# Mutating a nanobody against human ACOT12

The target was human acetyl-coenzyme A thioesterase (ACOT12), modelled with this sequence: CIHWDISKQASLSDSNVEALKKLAAKRGWEVTSTVEKIKIYTLEEHDVLSVWVEKHVGSPAHLAYRLLSDFTKRPLWDPHFVSCEVIDWVSEDDQLYHITCPILNDDKPKDLVVLVSRRKPLKDGNTYTVAVKSVILPSVPPSPQYIRSEIICAGFLIHAIDSNSCIVSYFNHMSASILPYFAGNLGGWSKSIEETAASCIQFLENPPDD

The starting nanobody, numbered sequentially like the target, was: QVQLVESGGGLVQAGGSLRLSCAASGFTFSDYAMAWFRRAPGKEREFVAAISWRGSTTFYTDSVKGRFTISRDHAKNTVSLQMNSLRPEDTAVYYCAAMTRKSYYRYEEEYDYWGQGTRVTVSA

Computed backbone of the complex, before any changes:
Amino acid sequence: CIHWDISKQASLSDSNVEALKKLAAKRGWEVTSTVEKIKIYTLEEHDVLSVWVEKHVGSPAHLAYRLLSDFTKRPLWDPHFVSCEVIDWVSEDDQLYHITCPILNDDKPKDLVVLVSRRKPLKDGNTYTVAVKSVILPSVPPSPQYIRSEIICAGFLIHAIDSNSCIVSYFNHMSASILPYFAGNLGGWSKSIEETAASCIQFLENPPDD
Amino acid sequence: QVQLVESGGGLVQAGGSLRLSCAASGFTFSDYAMAWFRRAPGKEREFVAAISWRGSTTFYTDSVKGRFTISRDHAKNTVSLQMNSLRPEDTAVYYCAAMTRKSYYRYEEEYDYWGQGTRVTVSA
Repeated sequence: CIHWDISKQASLSDSNVEALKKLAAKRGWEVTSTVEKIKIYTLEEHDVLSVWVEKHVGSPAHLAYRLLSDFTKRPLWDPHFVSCEVIDWVSEDDQLYHITCPILNDDKPKDLVVLVSRRKPLKDGNTYTVAVKSVILPSVPPSPQYIRSEIICAGFLIHAIDSNSCIVSYFNHMSASILPYFAGNLGGWSKSIEETAASCIQFLENPPDD
Repeated sequence: QVQLVESGGGLVQAGGSLRLSCAASGFTFSDYAMAWFRRAPGKEREFVAAISWRGSTTFYTDSVKGRFTISRDHAKNTVSLQMNSLRPEDTAVYYCAAMTRKSYYRYEEEYDYWGQGTRVTVSA
């Protein structure tokens, strides 16, 4: 896990984005589910399972990017998030968040401290990037209320198709510490991913007024 | 009751300077990011500058970078905009705005509270 260091902000931001792009570019992704607008891929590497959820969305890419890069809105569509609060604006493209998750099986709920790094396409490109990874932030230490958890690499790549539609790809590289949790819920795991993806599409196509 | 009250506007010659001030009351100032927006005659209101709740990070629209400086004073609950090297295209009503800790600072719809505005006119 990476310690947050403001003096290395730009390199940490670039590293966050590069890690997501490298995950997306890996070979060996296999389709495990295809439903109308949703395609789910998995990649198994030794004892790690990575997930890629591809969604076809009837919304402009720039709007999807604005909505998905704002993690304060994540709980509106993603049931895995209870709260997402901005800790700090680090730069124009980077923000630190504190995230809390639902209580499961009477255990303590989990929390996260993450760096969210966002990128608009280069002038010749059509891809927006929202990259997420956990950082150690001394000003927000682990607390007894939560089990401090870790995201190694997750995020969205959003590809414009035309002025009114895009492909939203969600990636998650699951850590060894979270893998047993998902393994124990494999029967509900695929259905939960499909339901979350459908909720994401609905949210992006019908955003609430603010 | 929340209030944002701008002051410091007026008439100035091109190349001159003005300092705008915004006095905030009715909320915990240190919990809010602050911004300046402006509306030129016949145009939509546009983002000018923002400063984070801690004052640690500032942002500016491209046309004012290097000329305008946003700052905040937590002891006086004020935010200021120092405007140097003013140009006729800077003529506008300038609005102070406040928002809680949200992700995006450039969109006016994200801001919870607004001042009444102060007029700045830059003559050629």

The site had two parts. On the target's strands, W89 was surrounded by residues from all three binding loops (CDRs), with acidic D88 and E92 nearby. On the target's helical side, R66, S69 and K73 met CDR3.

All structures were computed, and each change in binding reflects how a prediction model rated the interface, with nothing measured. Every variant was compared with its parent, the best design up to that point.

## M99L+T100P

M99L+T100P was predicted to be tolerated, with no advantage, so the parent stayed. In CDR3, leucine lay against target W89 as methionine had, suggesting that either hydrophobic side chain suited the spot. Neither residue at binder position 100 made lasting contact.

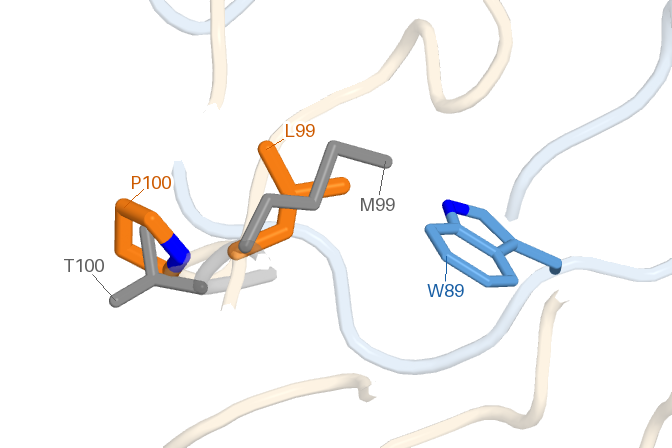
M99L+T100P is shown near target W89, with old side chains gray, new ones orange and target residues blue. Throughout, dashed lines are the polar contacts of just the one model drawn; the discussion ignores those that don't recur across predictions.

## A33Y+Y104Q

A33Y+Y104Q came out far behind in the prediction and was dropped. In the parent, A33 of CDR1 touched target W89, while Y104 of CDR3 hydrogen-bonded to target S69 and R118. The variant could not be placed reliably. Crowding at 33 or losing the ring at 104 may have been responsible.

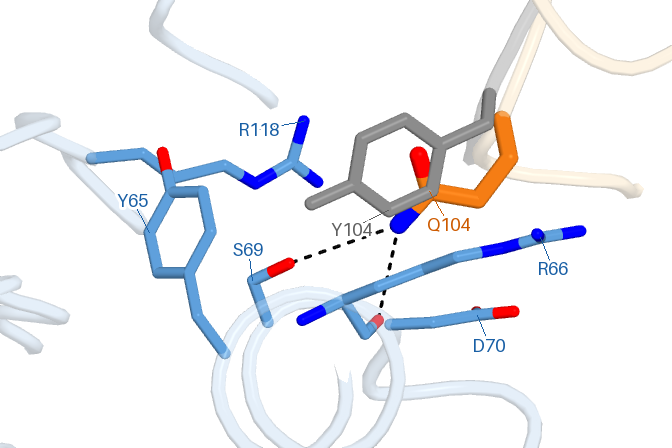
Y104Q is shown with target Y65, R66, S69, D70 and R118.

## A50T+T57S

The calculation favored A50T+T57S, which became the parent. In CDR2, T50 reached target W89, where alanine had made no consistent contact. S57 kept threonine's hydrogen bond to that tryptophan's backbone and also nestled against the residue. A closer fit around the large indole ring probably helped, though neither mutation was tested alone.

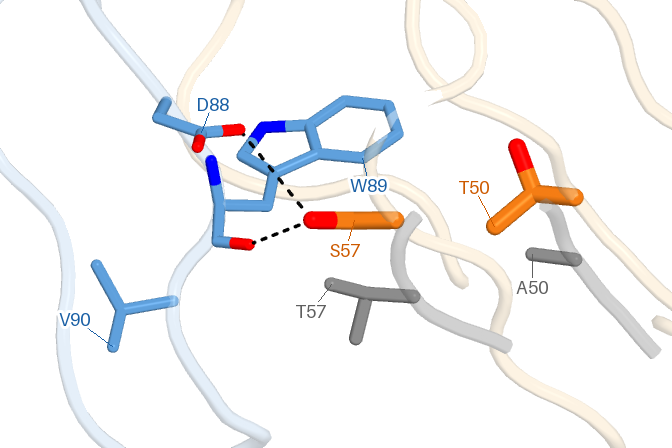
A50T+T57S is shown beside target D88, W89 and V90.

## Y107D

Predicted affinity was about the same with Y107D, which was not kept. The CDR3 tyrosine had rested against target R66, and aspartate preserved that contact while adding a salt bridge. Binder E109 and E110 had paired with this arginine from the start, so another acid may have had little to offer.

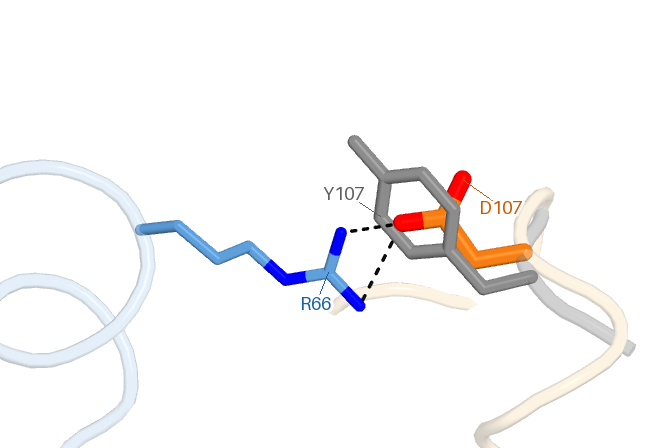
Y107D is shown with target R66.

## T50A+S57N+T100P

T50A+S57N+T100P was predicted to diminish binding sharply and was discarded. Alanine only grazed target W89, and asparagine kept the backbone hydrogen bond but lost serine's packing there. P100 made no stable contact. Loosening two contacts with the tryptophan at once could have contributed.

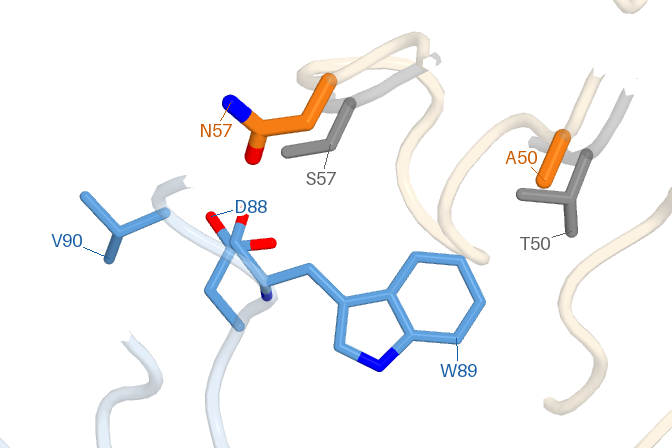
T50A and S57N are shown near target D88, W89 and V90.

## T50A+Y104F

T50A+Y104F came out level in the prediction, leaving the parent in place. A50 again gave up most contact with target W89. Phenylalanine, lacking a hydroxyl, lost the hydrogen bond to target S69 but settled against target S69, D70, Q95 and R118. The hydroxyl therefore seemed dispensable when the ring remained.

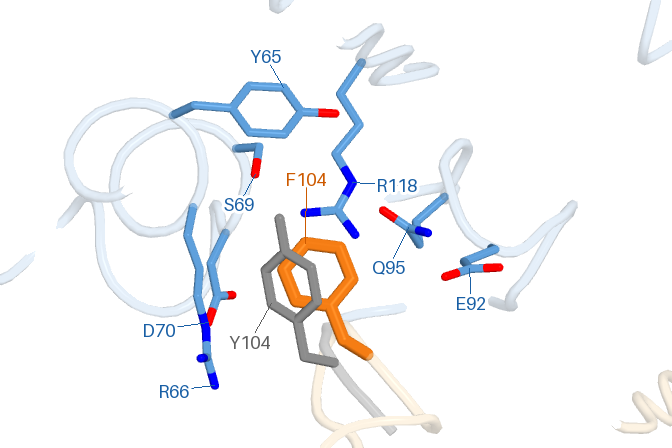
Y104F is shown among target residues including R66, S69, D70, Q95 and R118.

## Y104L

Predicted affinity was much lower with Y104L, which was rejected. Leucine still touched target R66 and D70 but could not hydrogen-bond to target S69, and neighboring binder S103 rearranged its contacts. Since phenylalanine had also lacked that bond, the likelier cause was loss of the flat aromatic ring, a shape well suited to lying against arginines.

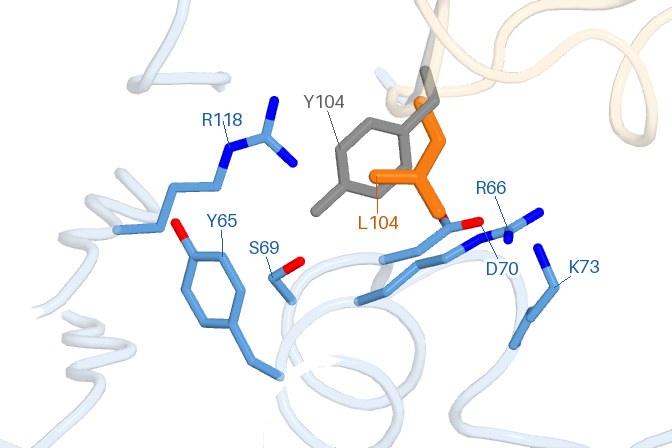
Y104L is shown with target residues including R66, S69, D70 and R118.

## S52N+T100P

S52N+T100P was predicted to boost binding and was carried forward. In CDR2, asparagine retained serine's contact with target W89, and its longer amide side chain added a hydrogen bond to target D88. P100 still had no regular partner, although binder S103 shifted its hydrogen bonds from target D70 and Q95 to R118. The new amide bond offered a plausible explanation, but proline might also have shaped CDR3.

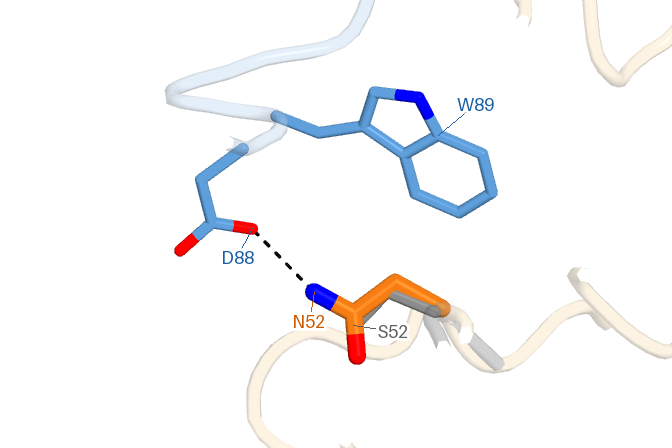
S52N is shown beside target D88 and W89.

## A35G+T50A

A35G+T50A was disfavored by the calculation and set aside. Position 35 in CDR1 had no persistent target contact before or after. A50 largely withdrew from target W89, and binder S57 lost its bond to that residue's backbone. Because T50A had been tolerated alongside Y104F, added flexibility from glycine may have shared the blame.

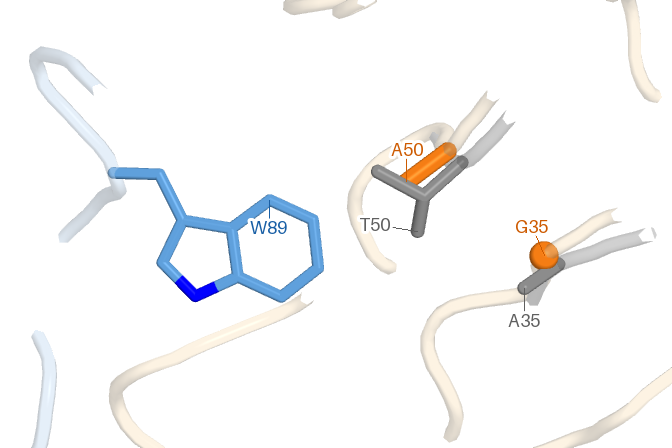
A35G+T50A is shown with target W89.

## R54F+E109K+E110V

R54F+E109K+E110V was predicted to be severely damaging, and the parent stood. In that parent, R54 of CDR2 formed a salt bridge with target D88 and bonded to the backbone of target I87, while E109 and E110 of CDR3 paired with target R66. No dependable binding arrangement emerged for the variant. Removing these charge pairs and putting lysine near an arginine probably hurt, but the effects could not be separated.

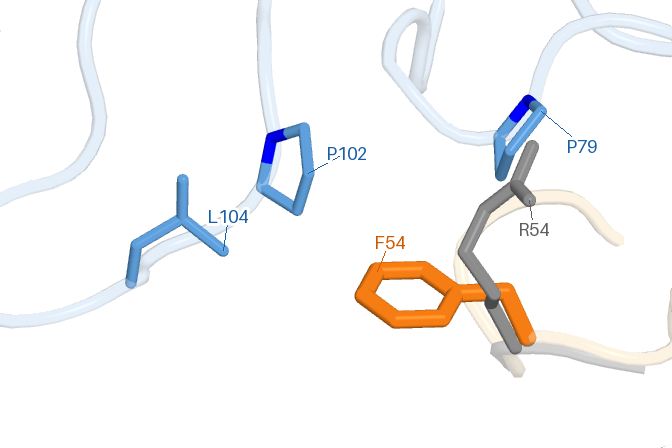
R54F is shown near target P79, P102 and L104, with the old binder overlaid on the new pose.

## T50A+E108P

The calculation was indifferent to T50A+E108P, so it was not adopted. Position 108 in CDR3 held no steady contact as either residue. A50 scarcely reached target W89, and binder S57 lost hydrogen bonds to target D88 and W89. The contacts did not explain why these losses were tolerated.

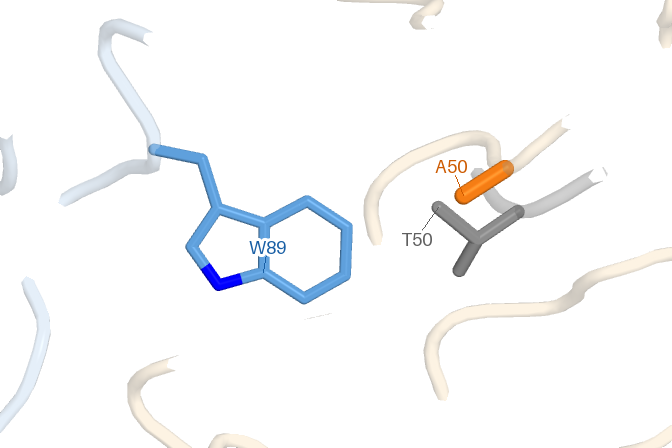
T50A is shown next to target W89.

## S57N+F59V

S57N+F59V came out slightly ahead in the prediction and became the parent. In CDR2, N57 kept the bond to the backbone of target W89 but lost serine's packing there and its bond to target D88. Binder F59 had leaned on target W89 and S91, whereas valine merely brushed the tryptophan. These thinner contacts left the small gain unexplained. S57N had earlier appeared in a strongly disfavored variant, so its companions seemed to matter.

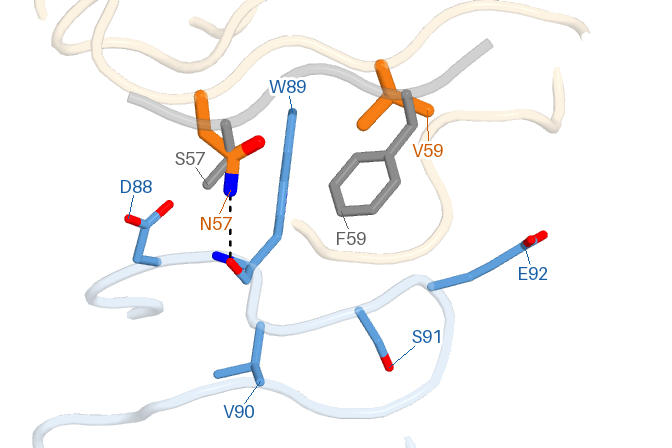
S57N+F59V is shown along target D88, W89, V90, S91 and E92.

## N52R

N52R was strongly disfavored by the calculation and was not retained. Asparagine had bonded to target D88 while touching target W89; with arginine, the model found no trustworthy placement. Although its charge complemented the aspartate, arginine was probably too long for a space that had accepted serine and asparagine.

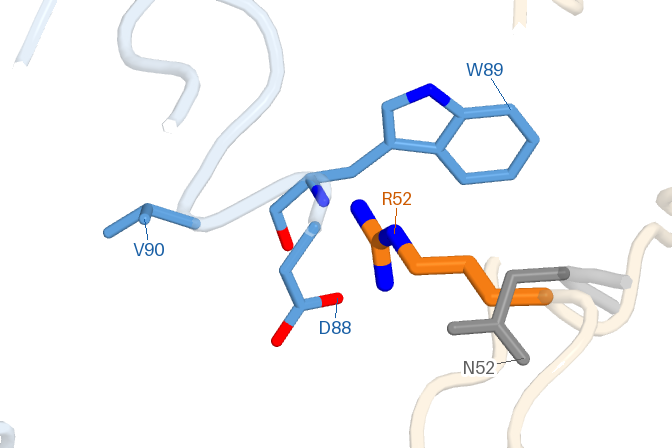
N52R is shown with target D88, W89 and V90.

## R54F+N57K

With R54F+N57K, predicted affinity was far lower, and the parent remained. Binder R54 had engaged target I87 and D88, and binder N57 the backbone of target W89. The variant's position was too uncertain to assign contacts. Both variants containing R54F fared badly, hinting that the arginine mattered, although it was never changed alone.

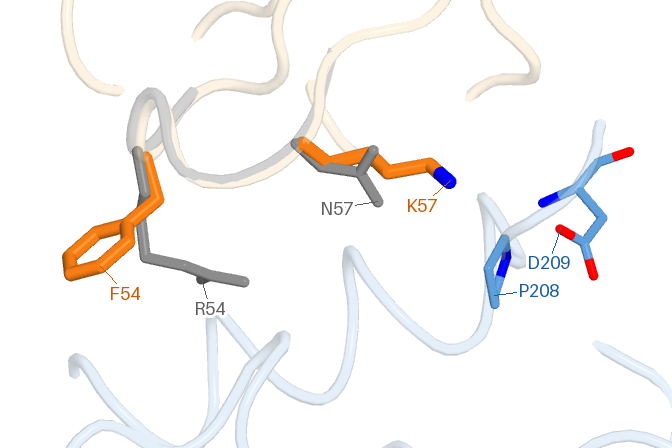
R54F+N57K is shown near target P208 and D209, with the old binder superimposed on the new pose.

## The resulting design and the target's preferences

The best design carried A50T+S52N+T57N+F59V+T100P and came out far ahead of the start in the prediction, with a moderately confident interface.

Its sequence was: QVQLVESGGGLVQAGGSLRLSCAASGFTFSDYAMAWFRRAPGKEREFVATINWRGSNTVYTDSVKGRFTISRDHAKNTVSLQMNSLRPEDTAVYYCAAMPRKSYYRYEEEYDYWGQGTRVTVSA

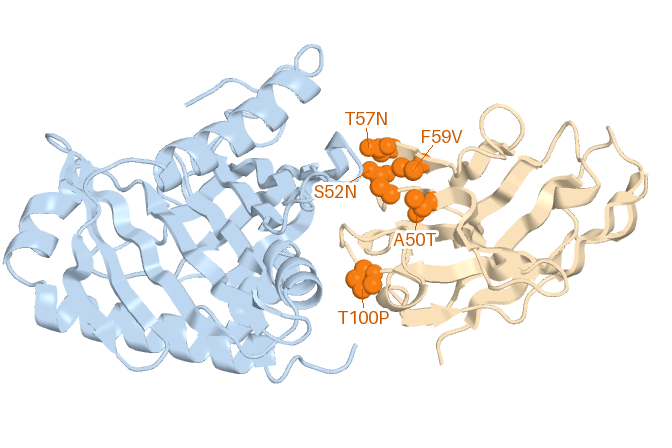
The final complex is shown with the target pale blue, the binder pale orange and side chains that differ from the start as orange spheres.

On the strand side, the predictions favored enclosing target W89 with compact residues at binder positions 33, 50 and 52, alongside aromatic W53 and Y105. Threonine at 50 added contact, though alanine was sometimes tolerated. Polar partners completed this patch: binder N52 and R54 for target D88, and serine or asparagine at 57 for the backbone of target W89.

On the helical side, the favored designs kept an aromatic ring at binder position 104 and acids at 109 and 110 facing target R66. The predictions argued against arginine at 52 and leucine at 104. Less directly, because the mutations came in combinations, they also discouraged bulk at 33, lysine at 57 and removing the charge pairs with target D88 and R66.